# Substitutions in a nanobody designed against TusA

The target was the sulfurtransferase TusA from Gammaproteobacteria.

Target sequence: MTTHTLDARRLLCPMPVIKLQNLVKNCQSGDRIEITCTDPGTQQDIPMWCKIFKHEVSIVSENNSEWLFVIIVN

Starting nanobody, numbered sequentially along the chain: EVQLQASGGGLVQPGGSLRLSCAASGISFRFYAVSWYRQAPGKQREVVATIFATGSKVYQDSVEGRFTISRDMAKNTVYLQMNSLKPEDTAVYFCNALDVANLETDYWGQGTQVTVSS

Modelled complex:
């Protein structure tokens, strides 16, 4: 298991999802991704994208309009 | 009853274009992420393009720049415009609608065959 971090703060949808998609290409199954976002649209788009690609996802913190998502790569 | 009807497939030469349609009844695409999948013989089904309920669009690398996903909310229809088609795009194409309010609920359309050959 490798942990990757991705700072997607101040990016508008779809850019956080695009960056996540590109990062996942360099990941192996079971890798952990921690992505930080500020666009409220990511609360819908990130979980939807993860479901489509069968990754596990959780929102682990929500503070000052920042959301941290933890994703386990399928 | 929810139904997704995919259509628009056919036989084209390399470099040609096709437009796929996925029309829905029983749901409104306003509340769904809609994806086009494709499956070539002997291969696993793969996601080609997604339009989120927010309107955001993402594409598989191999089709970016050539394919465009769009929707017409008045017709409750999602399209896939496929340009600069290549033999490797040959597959059965399916549409899928995933509920934004319940990520365990999705619906599948029947496939439409796309064949790109000389």
């Amino acid at each position: 298991m490798t942990t990757h971090t991705l700072d997607a703060r101040r990016l508008l949808c779809p850019m956080p999802v695009i960056k996540l998609q590109n990062l996942v290409k360099n990941c192996q199954s079971g890798d952990r991704i921690e992505i930080t976002c500020t666009d409220p649209g990511t609360q819908q788009d990130i979980p939807m994208w993860c479901k489509i690609f069968k990754h596990e996802v959780s929102i682990v913190s929500e503070n000052n309009s920042e959301w941290l998502f933890v994703i386990i790569v399928n | 009853e929810v139904q997704l009807q995919a259509s628009g497939g056919g036989l084209v030469q390399p470099g040609g274009s096709l437009r796929l349609s996925c029309a829905a009844s029983g749901i409104s695409f306003r509340f769904y992420a809609v994806s086009w999948y494709r499956q070539a013989p002997g291969k696993q089904r793969e996601v080609v393009a997604t339009i989120f309920a927010t309107g955001s669009k993402v594409y598989q690398d191999s089709v970016e720049g050539r394919f465009t996903i769009s929707r017409d909310m008045a017709k409750n229809t999602v399209y896939l415009q496929m340009n600069s088609l290549k033999p490797e795009d040959t597959a059965v194409y399916f549409c899928n609608a995933l509920d934004v309010a319940n990520l365990e609920t999705d619906y599948w359309g029947q496939g439409t065959q796309v064949t790109v050959s000389s």

All structures and binding outcomes described here rest on computed predictions of the interface, and none was measured.

(1) Asp99→Glu improved the modelled interface, and this variant became the working design. Both the old and the new CDR3 side chain only grazed target Met48. The substitution lengthened the side chain and kept its negative charge, but the contacts did not explain the gain.

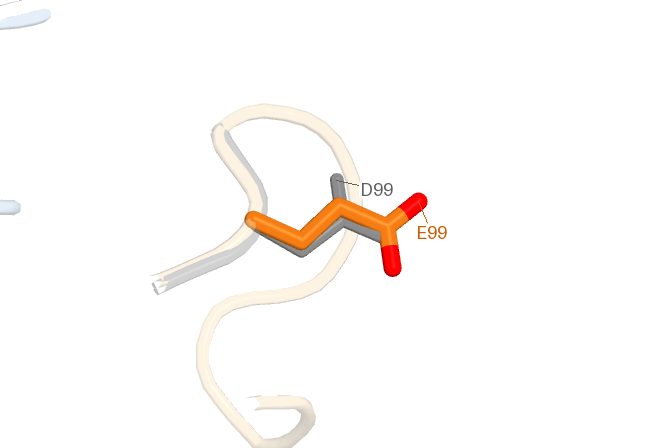
Asp99→Glu, with no target residue near enough to draw; close-ups show the old side chain in gray, the new one in orange and target residues in blue. In every panel, a dashed line is a polar contact in that particular model; the text counts only contacts that most of the models share.

(2) With Phe52→Leu + Glu99→Asp, computed binding was essentially unchanged, and the working design was retained. In CDR2, Phe52 had lain against target Asp45, Met48 and Trp49, whereas the smaller leucine reached only Asp45. Binder Val58 lost target Val17, binder Thr54 gained target Gln44, and Asp99 remained peripheral. The contacts did not show why reduced packing and reversal of the earlier substitution cost so little.

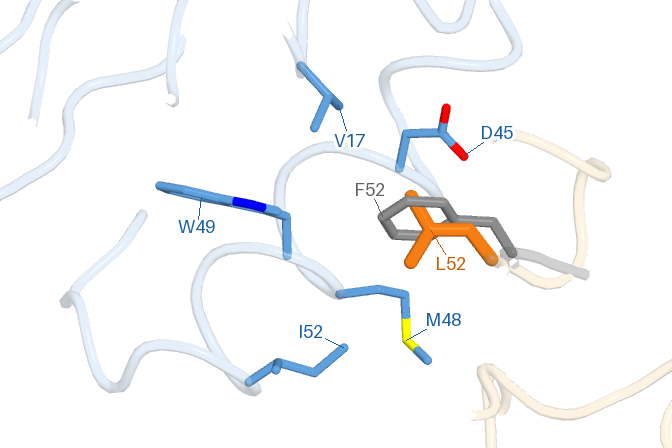
Phe52→Leu with target Val17, Asp45, Met48, Trp49 and Ile52.

(3) Computed binding went up with Val58→Ile + Leu98→Ala, and both were carried forward. The added carbon of Ile58 extended this CDR2 residue's contact from target Val17 to Ile18, plausibly a better fit to that hydrophobic patch. In CDR3, Ala98 still met target Met48 and Lys51. Binder Thr54 gained packing with target Gln44, and binder Leu103 a backbone hydrogen bond to Lys51, while binder Val100 left Met48 and binder Glu104 lost its salt bridge to Lys51. Neither substitution could be credited separately.

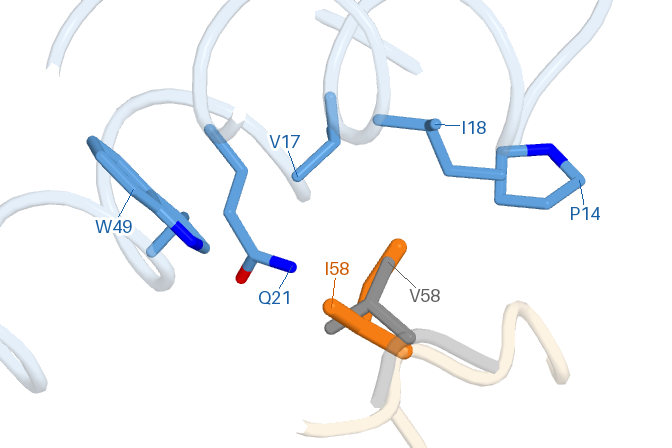
Val58→Ile with target Pro14, Val17, Ile18, Gln21 and Trp49.

(4) Phe52→Lys + Thr54→Leu made the modelled interface deteriorate sharply and was discarded. No reliable binding orientation was predicted, so new contacts could not be assigned. Lysine put a charge where an aromatic ring had met target Met48 and Trp49, and leucine lacked the hydroxyl with which threonine could hydrogen-bond to target Asp45. Either change might have been responsible.

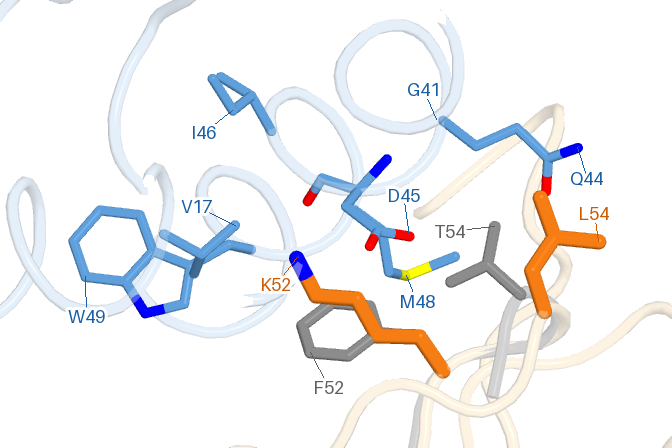
Phe52→Lys + Thr54→Leu laid onto the earlier design's pose, with target residues including Gln44, Asp45, Met48 and Trp49.

(5) For Thr54→His + Val100→Gln, computed binding went far down, and the variant was dropped. His54 kept a hydrogen bond to target Asp45 but exchanged contact with Gln44 for Cys13. In CDR3, Gln100 met target Met48 instead of Gln44. Binder Phe52 also lost target Trp49, and binder Ser56 lost its hydrogen bond to Asp45, suggesting that the larger side chains, singly or together, disturbed the seating of CDR2.

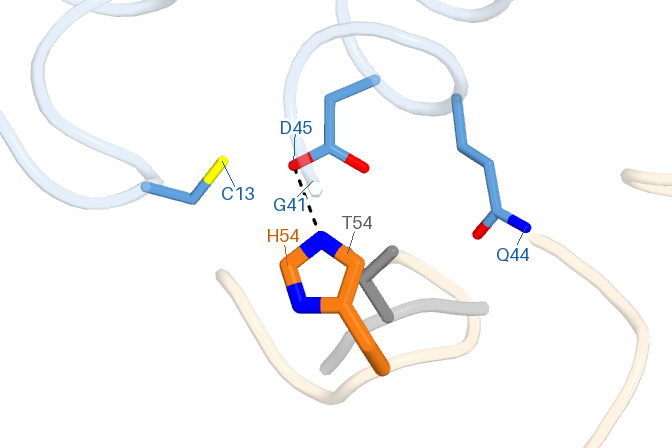
Thr54→His with target Cys13, Gly41, Gln44 and Asp45.

(6) Ile58→Tyr caused a large deterioration of the modelled interface and was not kept. The ring lay against target Gln21 and Phe53, abandoning Val17 and Ile18, and neighboring binder Tyr59 lost its backbone hydrogen bond to Gln21. New packing between binder Thr50 and target Ile52 did not compensate. Tyrosine was probably too large for the space that a branched aliphatic residue had filled.

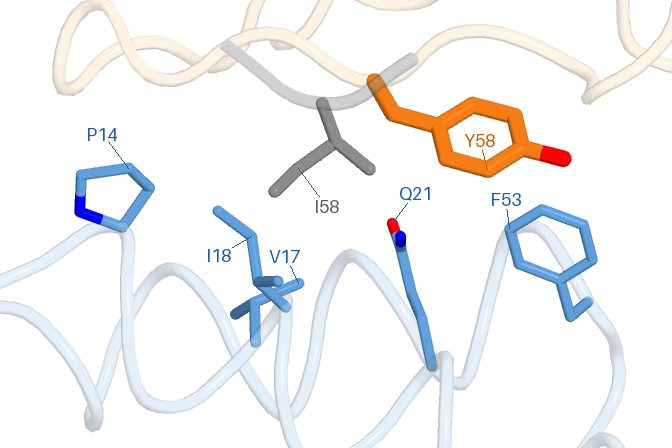
Ile58→Tyr with target Pro14, Val17, Ile18, Gln21 and Phe53.

(7) Leu103→Met left computed binding about level, so the working design stood. Like leucine, methionine rested on target Pro47, Met48 and Lys51, with a backbone hydrogen bond to Lys51. This helical surface appeared to accept branched and unbranched nonpolar side chains equally.

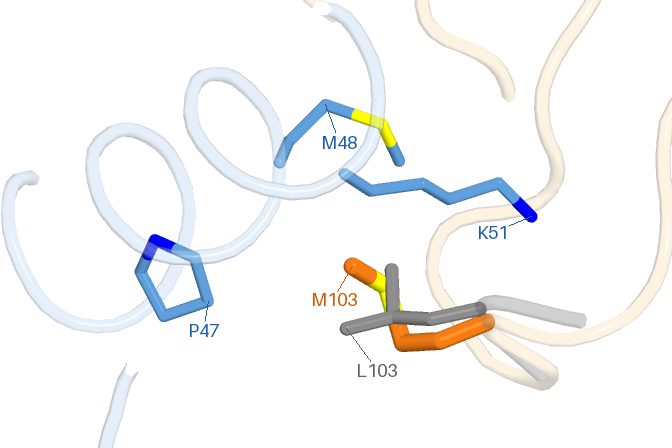
Leu103→Met with target Pro47, Met48 and Lys51.

(8) The modelled interface held steady with Val100→Ala + Asp106→Glu, which was not adopted. Valine had packed against target Gln44, whereas alanine only brushed Gln44 and Met48. At CDR3 position 106, the longer glutamate turned a marginal contact with target Lys51 into packing, though without a salt bridge. Binder Thr50 also reached target Ile52. These changes may have offset one another, or each may have mattered little.

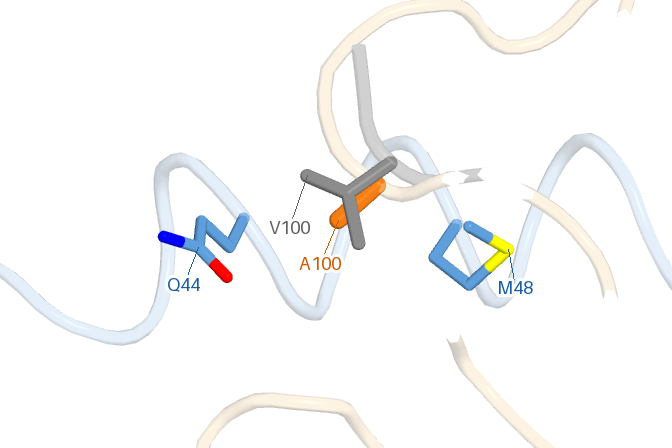
Val100→Ala with target Gln44 and Met48.

(9) Tyr59→Ala + Leu103→Phe made no appreciable difference to computed binding and was set aside. Ala59 preserved the hydrogen bond to target Gln21, as expected for a bond made by the backbone. Phe103 reproduced leucine's contacts with target Pro47, Met48 and Lys51. Elsewhere, Gln21 gained packing from binder Ile58 and a hydrogen bond from binder Gln60, binder Thr50 met target Ile52, and binder Ala98 lost Lys51. The Tyr59 ring seemed dispensable, at least in this combination.

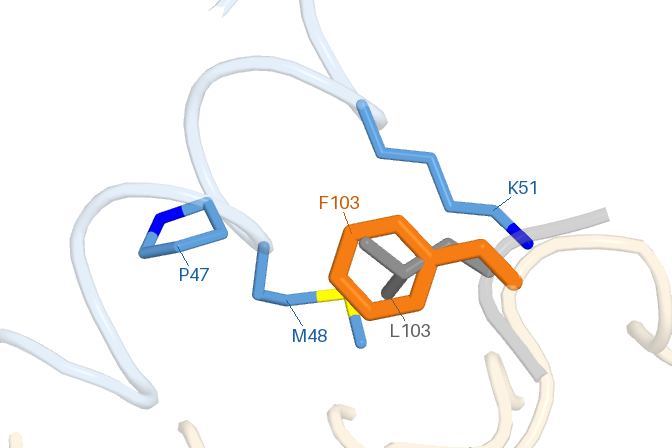
Leu103→Phe with target Pro47, Met48 and Lys51.

(10) With Ala98→Ile + Leu103→Met, the modelled interface improved, and the pair entered the working design. Ile98 packed against target Met48 but, unlike alanine, not Lys51. Met103 still covered target Pro47, Met48 and Lys51 without the backbone hydrogen bond, and binder Glu104 regained its salt bridge to Lys51. Because Leu103→Met alone had been neutral, the gain probably came from Ile98 or from the combination. A larger nonpolar side chain may have fitted Met48 more snugly.

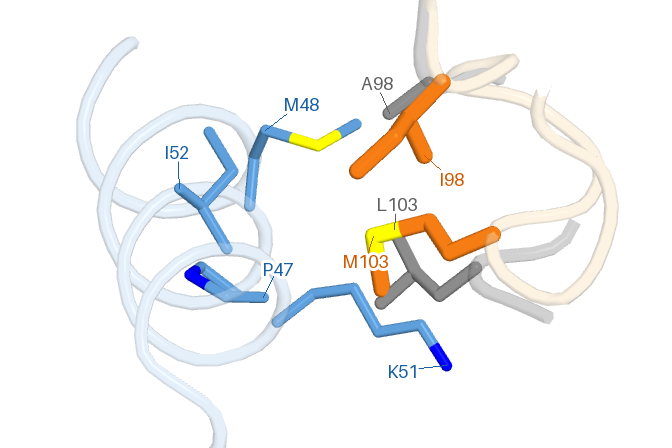
Ala98→Ile + Leu103→Met with target Pro47, Met48, Lys51 and Ile52.

(11) Computed binding stayed much the same after Ser56→Gly + Ile58→Val, and neither was carried forward. In CDR2, glycine gave up serine's hydrogen bond to target Asp45 and scarcely reached Pro14. Val58 kept target Val17 but lost Ile18, while binder Phe52 gained contact with Val17. The serine hydrogen bond and the Ile18 contact therefore appeared nonessential, perhaps because the new Phe52 packing compensated.

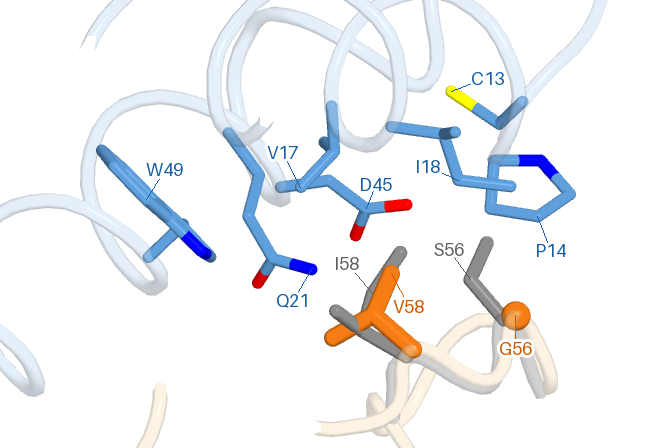
Ser56→Gly + Ile58→Val with target residues including Pro14, Val17, Ile18 and Asp45.

(12) Ala33→Asp sent computed binding steeply down and was rejected. In the working design, this CDR1 alanine sat against target Met48; with aspartate, the complex could not be modelled with confidence. A likely cause was the cost of burying a larger, charged group against a nonpolar side chain.

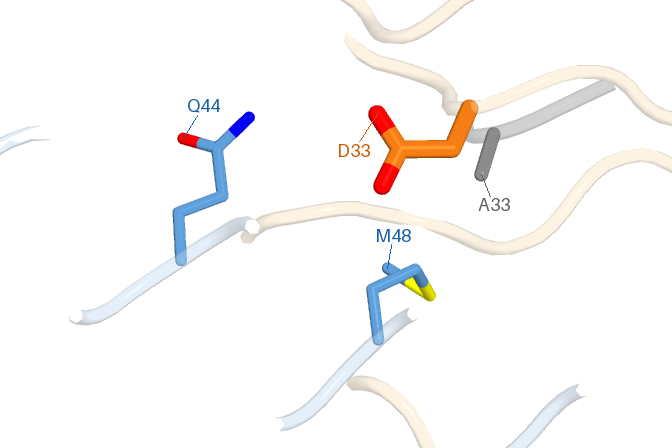
Ala33→Asp with target Gln44 and Met48.

(13) The modelled interface deteriorated greatly with Ala33→His + Lys57→Met, leaving the working design in place. His33 contacted target Gln44 as well as Met48, while CDR2 position 57 stayed at the fringe of target Pro14. Binder Phe52 lost target Trp49, and binder Thr54 no longer packed on target Gln44 or Asp45. Gains from binder Thr50 to target Ile52, and from binder Ile98 and Met103 to target Lys51, did not make up for this. Crowding by histidine was plausible, although its effect was not isolated.

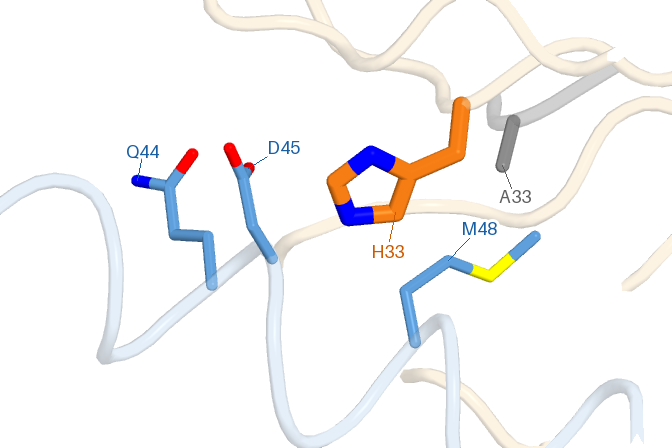
Ala33→His with target Gln44, Asp45 and Met48.

(14) Ser56→Lys brought computed binding down by a wide margin and was not retained. Lysine lay along target Cys13 and Pro14, but formed no salt bridge to replace serine's hydrogen bond with Asp45. Binder Thr54 also lost its packing against target Gln44 and Asp45. Since glycine had been tolerated in variant 11, added bulk or charge was a likelier cause than the missing hydrogen bond.

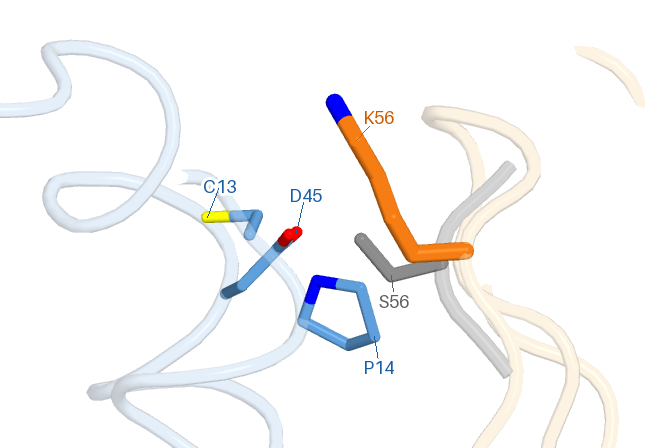
Ser56→Lys with target Cys13, Pro14 and Asp45.

(15) With Ser56→Arg, the modelled interface deteriorated markedly, and serine was kept. Arginine packed against target Cys13 and Pro14 and formed a salt bridge with Asp45, while binder Ile98 gained target Lys51. The contacts alone did not account for the loss. Together with the lysine result, it suggested that a long side chain fitted poorly here even when its charge found a partner.

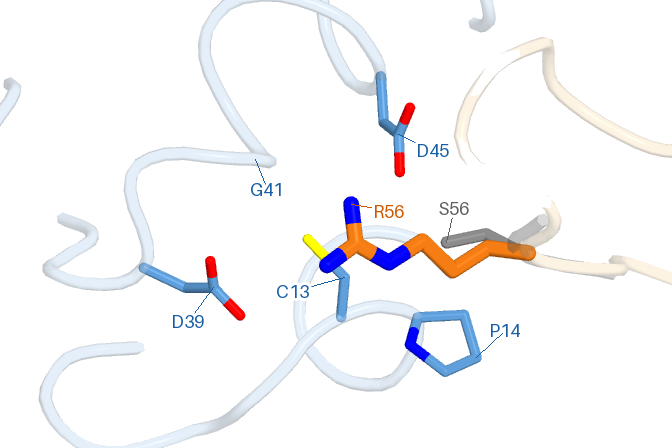
Ser56→Arg with target Cys13, Pro14, Asp39, Gly41 and Asp45.

(16) Computed binding went down heavily for Ser56→Trp + Met103→Tyr, and the pair was discarded. Trp56 covered target Pro14 and Val17 without bonding to Asp45. Binder Phe52 lost its packing on Asp45, and binder Thr54 lost both its hydrogen bond to Asp45 and its contact with target Gln44. Tyr103 kept target Pro47 and Met48 but traded packing on Lys51 for a backbone hydrogen bond. Binder Thr50 and Ile98 gained target Ile52 and Lys51, respectively. As phenylalanine had been tolerated at 103, bulk at 56 was the stronger suspect, though it was not tested alone here.

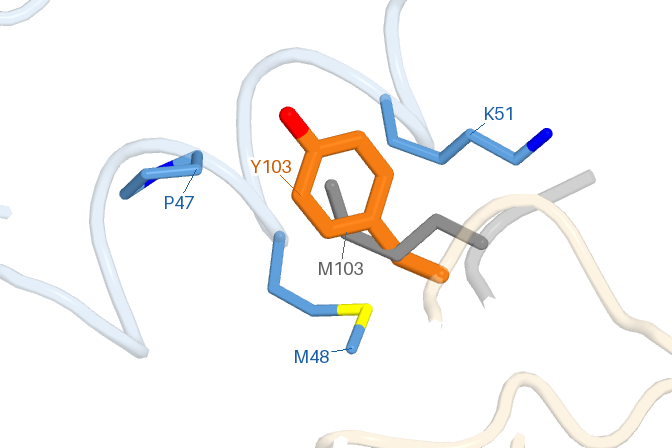
Met103→Tyr with target Pro47, Met48 and Lys51.

(17) Ala33→Tyr + Ser35→Asp made the modelled interface deteriorate severely and was not adopted. No dependable arrangement of the complex emerged. In CDR1, a large ring had replaced the methyl group facing target Met48, and a charge had been introduced where serine skirted target Ile52. Either could have been unfavorable at this nonpolar surface.

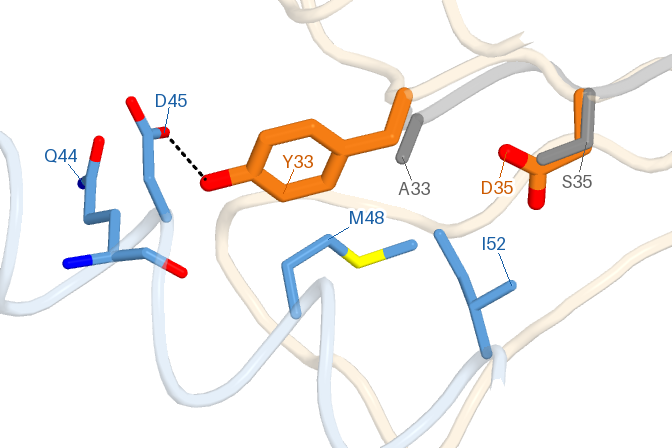
Ala33→Tyr + Ser35→Asp with target Gln44, Asp45, Met48 and Ile52.

The best design overall was variant 10, which differed from the start by Val58→Ile + Leu98→Ile + Asp99→Glu + Leu103→Met. Its computed binding was far above that of the starting nanobody, and its interface was predicted with confidence.

Final sequence: EVQLQASGGGLVQPGGSLRLSCAASGISFRFYAVSWYRQAPGKQREVVATIFATGSKIYQDSVEGRFTISRDMAKNTVYLQMNSLKPEDTAVYFCNAIEVANMETDYWGQGTQVTVSS

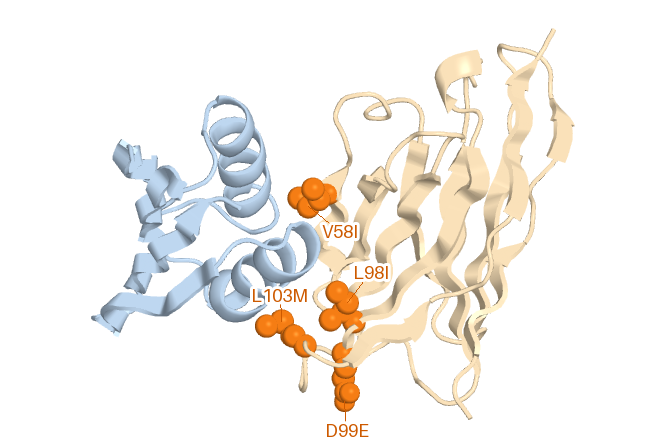
The whole final complex, with the target in pale blue, the binder in pale orange and side chains that differ from the start as orange spheres.

Overall, the predictions favored nonpolar coverage of the target helix around Met48, supplied by binder Ala33, Phe52, Ile98 and Met103, with leucine or phenylalanine also accommodated at 103. They favored a branched aliphatic residue at binder position 58, facing target Val17 and Ile18, and glutamate at 99 for reasons the contacts left unclear. Near target Asp45 they favored compact side chains, namely the hydrogen-bonding Thr54 and either serine or glycine at 56. The final model also relied on binder Val47 against target Ile52 and Phe53, a backbone hydrogen bond from binder Tyr59 to target Gln21, and salt bridges from binder Asp61 and Glu104 to target Lys25 and Lys51, although positions 47, 61 and 104 were never varied. The predictions disfavored large or charged residues at binder positions 33 and 56, tyrosine at 58, and the combinations that enlarged 54 or put a charge at 35 or 52.